Researcher: The target is a PX domain-containing protein from Heterotrichida: MELFIPSSQQVREGGKSYYVYKVEVRFAGWKNTLEKRYSEFLELHRVMKLLRRALHSPLPHFPGQHIWKQITGGLSDEDVEERRIELQNYMQALINSECAKNSTYFPEFVNLPENIRELWRTS

The starting nanobody, numbered sequentially, is: EVQLVESGGGLVQAGGSLRLFCAASGFTVSGELMAWLRQAPGKRREWVALITTKDRTFYADSVKDRFTISRDNAKNTVSLQMNSLKPEDTAIYFCARLGVYTPELWGQGTQVTVSS

Predicted complex (target, then binder):
């Protein structure tokens, strides 16, 4: 499986502003493009940590929430770009992990079709 | 002030059913990442079921098609319906809020014992 997060985009919705990250996935001739926000990646990481407790398998580094910057003025464009790169590194390492391969959660996160999930798990 | 309280555990015969409840106080279960885990004697704590912030459900292979996690926002509870129970399901069952932007929170657990 190949995974890239080539860009981010600011979204304004209902008076709120947040960033979405474009996720591109390719595997076994299938491809998909998704949009995910930081909180969705954070949820994924929380589930992967749950699975790690059962599997004794390490997880890659997950990008921080920047709590101090959120308190003092929010994320800069540079912070968002750094986060995009770190999320890409995280996801590229995660697709090879036991934690990602040991439930339907990760393949559903990227919309991997059921007919190629077993091929991915054994790859 | 913020807590989870499990109930509904007990002794049940193999092949039977039980329903566990997890009551939340100090926060709402709506839109939270919630899970059930269990710990059998001498074993590590393992995950059982998960309900996401978008109400999608996921299960450990050992309980798939036998157990159902659900959320009741009106009662502020998460429940676990357990059918076709086996002696291997004997454990202390814990409800947890795994937290996305909130801290992780655990209940005290409820004992489920499945007799053969």
């Amino acid at each position: 499986m190949e995974l890239f997060i080539p860009s981010s985009q600011q979204v304004r919705e209902g008076g709120k502003s947040y960033y979405v990250y474009k996720v591109e996935v390719r595997f076994a001739g299938w491809k998909n493009t998704l949009e995910k926000r930081y909180s969705e990646f954070l949820e994924l990481h929380r589930v992967m940590k749950l699975l790690r407790r059962a599997l004794h398998s390490p997880l890659p580094h997950f990008p921080g929430q920047h709590i101090w910057k959120q308190i003092t003025g929010g994320l800069s464009d540079e912070d968002v770009e750094e986060r995009r790169i770190e999320l890409q590194n995280y996801m590229q390492a995660l697709i090879n992990s036991e934690c990602a391969k040991n439930s339907t959660y990760f393949p559903e996160f990227v919309n991997l079709p059921e007919n190629i999930r077993e091929l991915w798990r054994t790859s | 002030e913020v807590q989870l309280v499990e109930s509904g555990g007990g002794l049940v015969q193999a092949g039977g059913s039980l329903r566990l409840f997890c009551a939340a106080s100090g926060f709402t279960v709506s839109g939270e990442l919630m899970a059930w885990l269990r710990q059998a004697p001498g074993k590590r704590r393992e995950w059982v079921a998960l309900i996401t912030t978008k109400d999608r459900t996921f299960y450990a292979d050992s309980v798939k098609d036998r157990f159902t996690i659900s959320r009741d926002n009106a009662k502020n509870t998460v429940s676990l319906q357990m059918n076709s129970l086996k002696p291997e399901d004997t454990a202390i069952y814990f409800c947890a809020r795994l937290g996305v932007y909130t801290p992780e929170l655990w209940g005290q657990g409820t004992q489920v014992t499945v007799s053969s």

Modeller: All structures and binding effects here are computed, not measured, and may be mistaken.

Researcher: The first round is T53→N, in the binder's CDR2. What does the threonine do?

Modeller: It rests against target E43 and hydrogen-bonds to it, including through the backbone. The substitution is predicted to be strongly deleterious, leaving no reliable binding position. Asparagine can also hydrogen-bond, so threonine's particular shape and reach probably matter. The parent sequence stays.

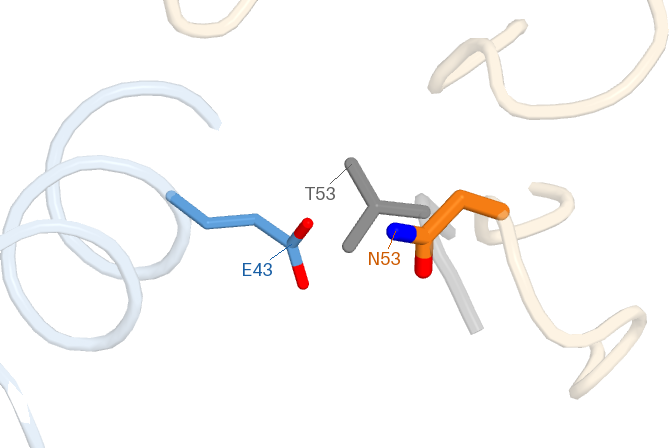
T53→N beside target E43, with the old side chain gray, the new one orange and target residues blue. Dashes in these pictures mark polar contacts in a single prediction; a bond that most other predictions lack is treated as absent in the text.

Researcher: What about Y101→G in CDR3?

Modeller: The tyrosine lies against target S39 and L42. Glycine is predicted to be highly deleterious, and the complex becomes uncertain. Removing the ring likely both uncovers L42 and loosens the loop.

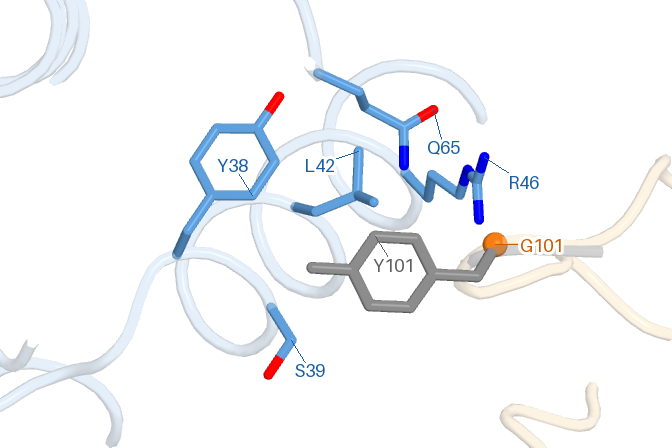
Y101→G with target Y38, S39, L42, R46 and Q65.

Researcher: And T53→I, at the threonine that bonds to target E43?

Modeller: A large deleterious effect is predicted, with no dependable placement. Isoleucine keeps threonine's branching but lacks its hydroxyl. Together with asparagine, this suggests E43 favors a partner that is both compact and polar.

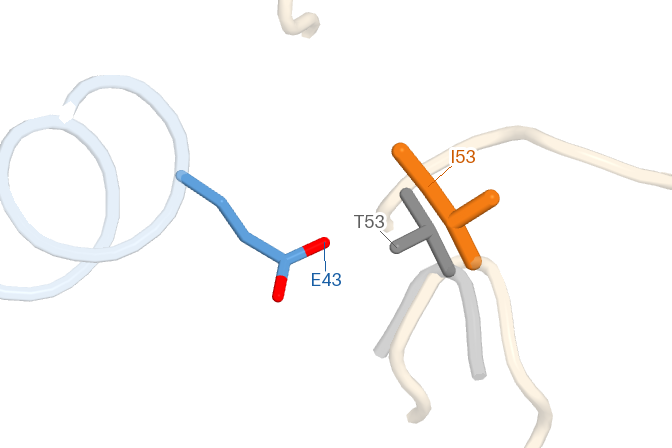
T53→I near target E43.

Researcher: How does L33→P in CDR1 fare?

Modeller: The leucine contacts E43, R46 and V47 on a target helix. Proline is predicted to be severely deleterious, and the binding arrangement is unresolved. It may cover less of the helix while distorting the binder's backbone.

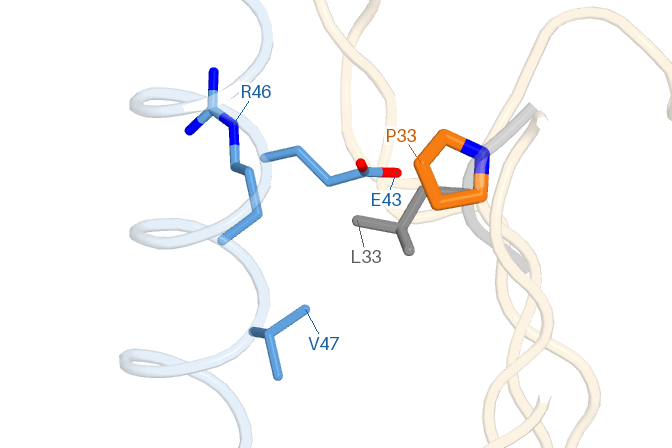
L33→P overlaid on the parent's pose, with target E43, R46 and V47.

Researcher: Next is Y101→N, replacing the ring against target S39 and L42.

Modeller: That is predicted to be strongly deleterious, with no trustworthy complex. Like glycine, asparagine offers leucine little nonpolar surface, which may explain both results.

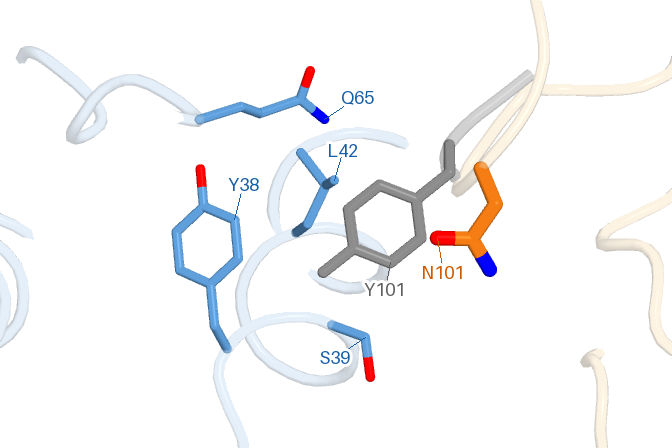
Y101→N overlaid on the parent's pose, with target Y38, S39, L42 and Q65.

Researcher: What happens with F58→W in CDR2?

Modeller: The phenylalanine sits against target T104, Y105 and E108. Tryptophan is predicted to be very deleterious, and the binder has no clear placement. It is still aromatic, but its double ring may not fit the space.

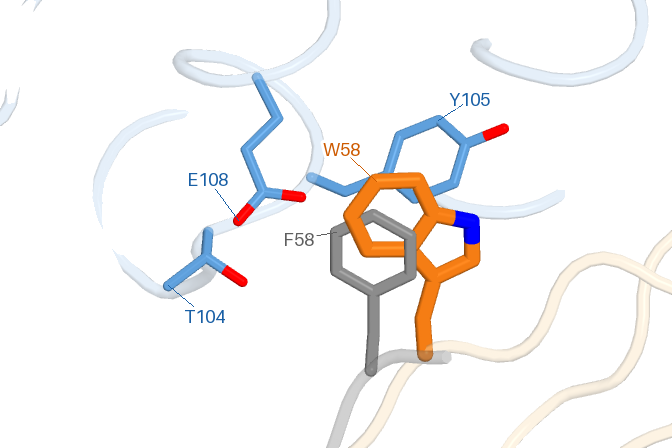
F58→W with target T104, Y105 and E108.

Researcher: And E104→K in CDR3?

Modeller: The glutamate forms a salt bridge with target R53. Reversing its charge is predicted to be heavily deleterious, leaving the docking in doubt. Lysine would plausibly turn an attraction to that arginine into repulsion.

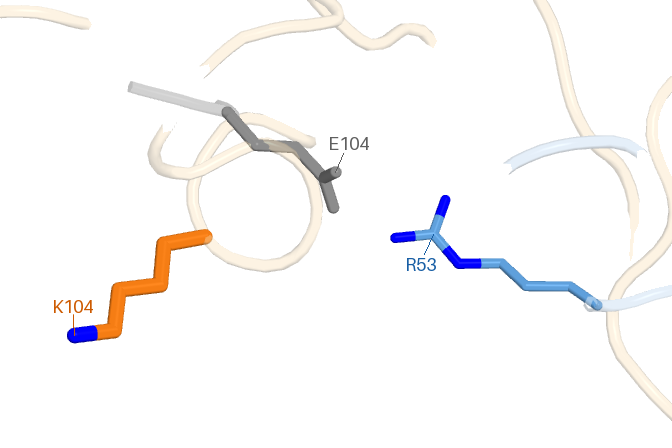
E104→K overlaid on the parent's pose, with target R53.

Researcher: F58→V puts a smaller residue against target T104, Y105 and E108.

Modeller: The predicted effect is strongly deleterious, without a credible binding position. Valine probably falls short of this patch. Since tryptophan also fares badly, the site seems to need a match in size as well as hydrophobicity.

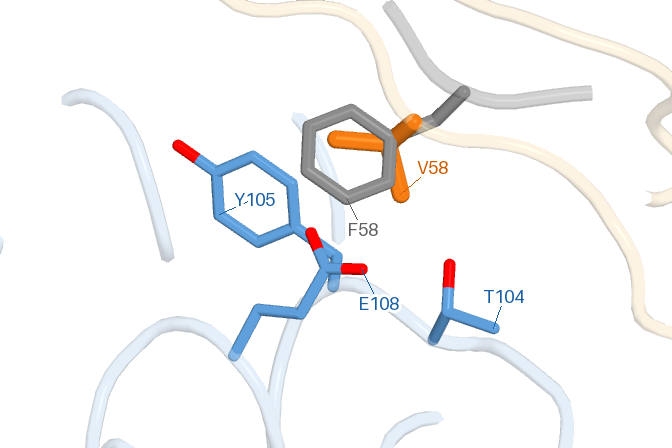
F58→V with target T104, Y105 and E108.

Researcher: What does T52→I do in CDR2?

Modeller: This threonine only grazes target E43 and Y105. Isoleucine is predicted to be sharply deleterious, and no firm complex emerges. Such light contacts explain little, though extra nonpolar bulk might disturb the loop carrying binder T53.

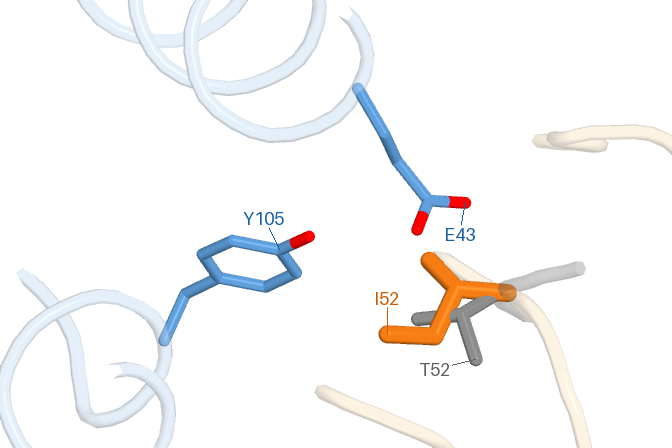
T52→I overlaid on the parent's pose, with target E43 and Y105.

Researcher: Now L33→Y, where leucine meets target E43, R46 and V47.

Modeller: Tyrosine is predicted to be highly deleterious, with the binder's position uncertain. A long, rigid ring may crowd the helix where leucine fits.

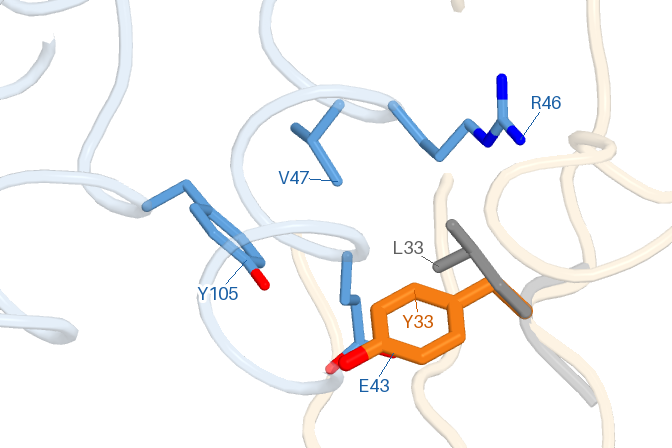
L33→Y overlaid on the parent's pose, with target E43, R46, V47 and Y105.

Researcher: And L33→F, against those same helix residues?

Modeller: It too is predicted to be severely deleterious and yields no reliable arrangement. Tyrosine's hydroxyl is therefore unlikely to be the whole problem. All three replacements point to a preference for leucine's size and shape.

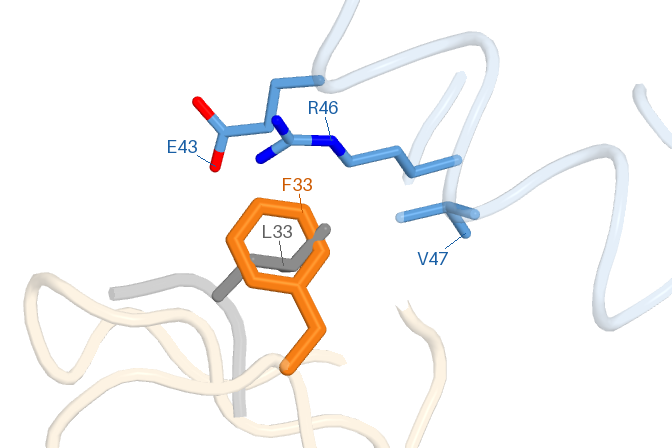
L33→F with target E43, R46 and V47.

Researcher: What about V100→R in CDR3?

Modeller: The valine touches target L42 and E43 and makes a backbone hydrogen bond with R46. Arginine is predicted to be strongly deleterious, leaving the complex ill-defined. Although it could pair with E43, it likely brings too long a side chain, and a positive charge, close to L42 and R46.

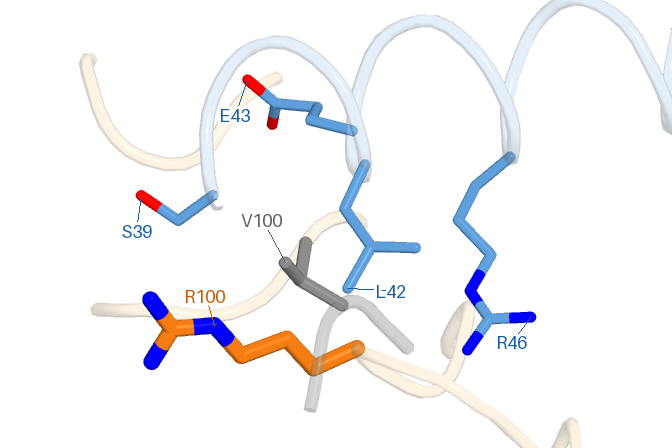
V100→R overlaid on the parent's pose, with target S39, L42, E43 and R46.

Researcher: How about L50→M in the binder's CDR2?

Modeller: That leucine nestles against target V47 and Y105. The prediction is a large deleterious effect, with no settled placement. Methionine is similarly nonpolar, but its flexible, unbranched chain may fill the space less well.

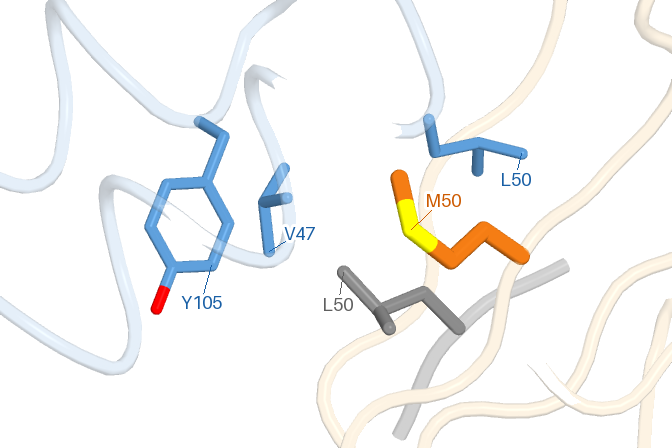
Binder L50→M with target V47, L50 and Y105.

Researcher: Then V100→W, at the valine beside target L42, E43 and R46?

Modeller: Tryptophan is predicted to be very deleterious, and its contacts cannot be assigned reliably. The bulky ring may displace the loop from its backbone bond with R46.

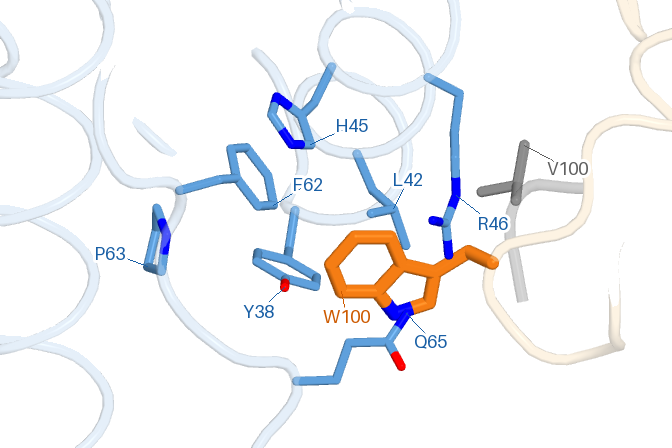
V100→W overlaid on the parent's pose, with target Y38, L42, H45, R46, F62, P63 and Q65.

Researcher: And V100→L, facing the same residues?

Modeller: This is predicted to be beneficial and enters the parent sequence. Leucine keeps the contacts with target L42 and E43 and the backbone bond with R46, while binder Y101 loses contact with target S39. One extra carbon may improve the fit without the bulk of tryptophan or the length and charge of arginine.

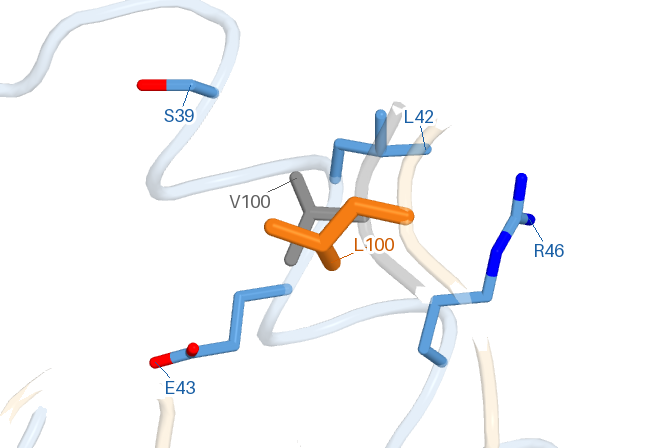
V100→L with target S39, L42, E43 and R46.

Researcher: On that parent, what does T52→N do, where threonine skims target E43 and Y105?

Modeller: A beneficial effect is predicted, so the parent sequence now carries N52 alongside L100. Asparagine touches those residues just as lightly, so the contacts don't explain the gain. Its polar amide might support the loop's shape in a way isoleucine cannot.

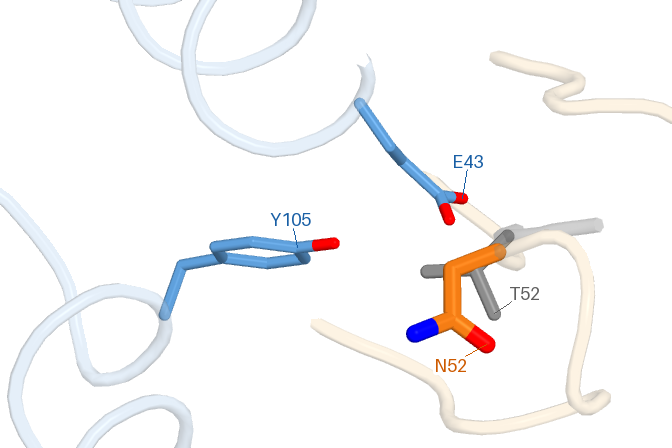
T52→N with target E43 and Y105.

Researcher: Next is R56→L in CDR2.

Modeller: The arginine forms a salt bridge with target E108. Leucine is predicted to be about neutral, and the parent sequence keeps arginine. The new residue makes no consistent target contact, and binder W47 loses its contact with target S103. The bridge may contribute little, as is common for charge pairs exposed to water.

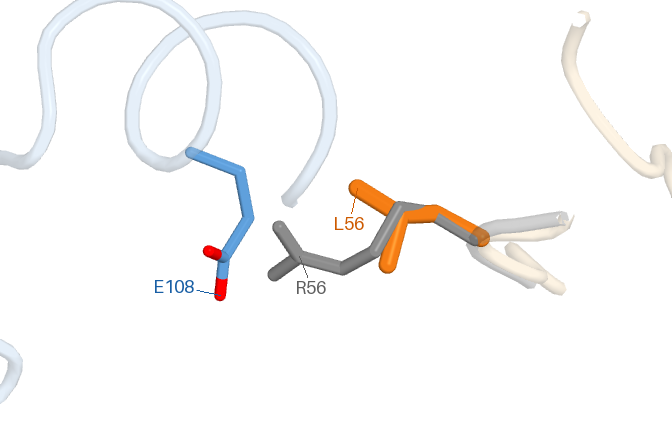
R56→L near target E108.

Researcher: And N52→A, at the asparagine brushing target E43 and Y105?

Modeller: Alanine is predicted to be deleterious, so asparagine stays. The same faint contacts remain and give no explanation. With isoleucine also unfavorable, a modest polar side chain seems preferred here, perhaps for interactions within the loop.

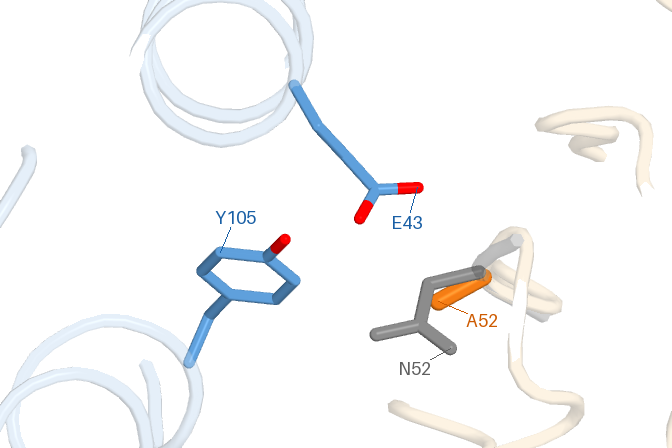
N52→A with target E43 and Y105.

Researcher: Which design comes out best overall?

Modeller: The one with V100→L and T52→N, which is predicted to be far better than the start and has a confidently modelled interface: EVQLVESGGGLVQAGGSLRLFCAASGFTVSGELMAWLRQAPGKRREWVALINTKDRTFYADSVKDRFTISRDNAKNTVSLQMNSLKPEDTAIYFCARLGLYTPELWGQGTQVTVSS

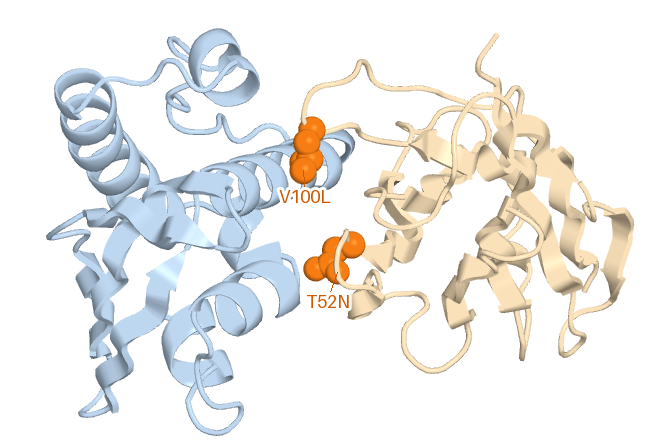
The whole final complex, with the target pale blue, the binder pale orange and the side chains that differ from the start as orange spheres.

Researcher: What does this target want from a binder?

Modeller: The predictions favor closely fitted nonpolar side chains along the target helix running through L42, E43, R46, V47, L50 and L51. That means leucine at binder positions 33, 50 and 100, and phenylalanine at 58 against the neighboring target T104, Y105 and E108. They favor tyrosine at binder 101, which in the final model meets target L42, I67, Q70 and I71. Binder L37, W47 and L98 also cover target L50, though no round tests them.

For polar interactions, the models favor binder T53 bonding to target E43, asparagine beside it at 52, and the backbone of binder 99 and 100 bonding to target R46. The salt bridge from binder R56 appears dispensable. Binder E104's bridge is absent from the final model, so its role is less clear.

The predictions argue against aromatic rings or proline at binder 33, methionine at 50, isoleucine or alanine at 52, and asparagine or isoleucine at 53. They also disfavor a larger or smaller residue at 58, arginine or tryptophan at 100, a small residue at 101, and lysine at 104 near target R53.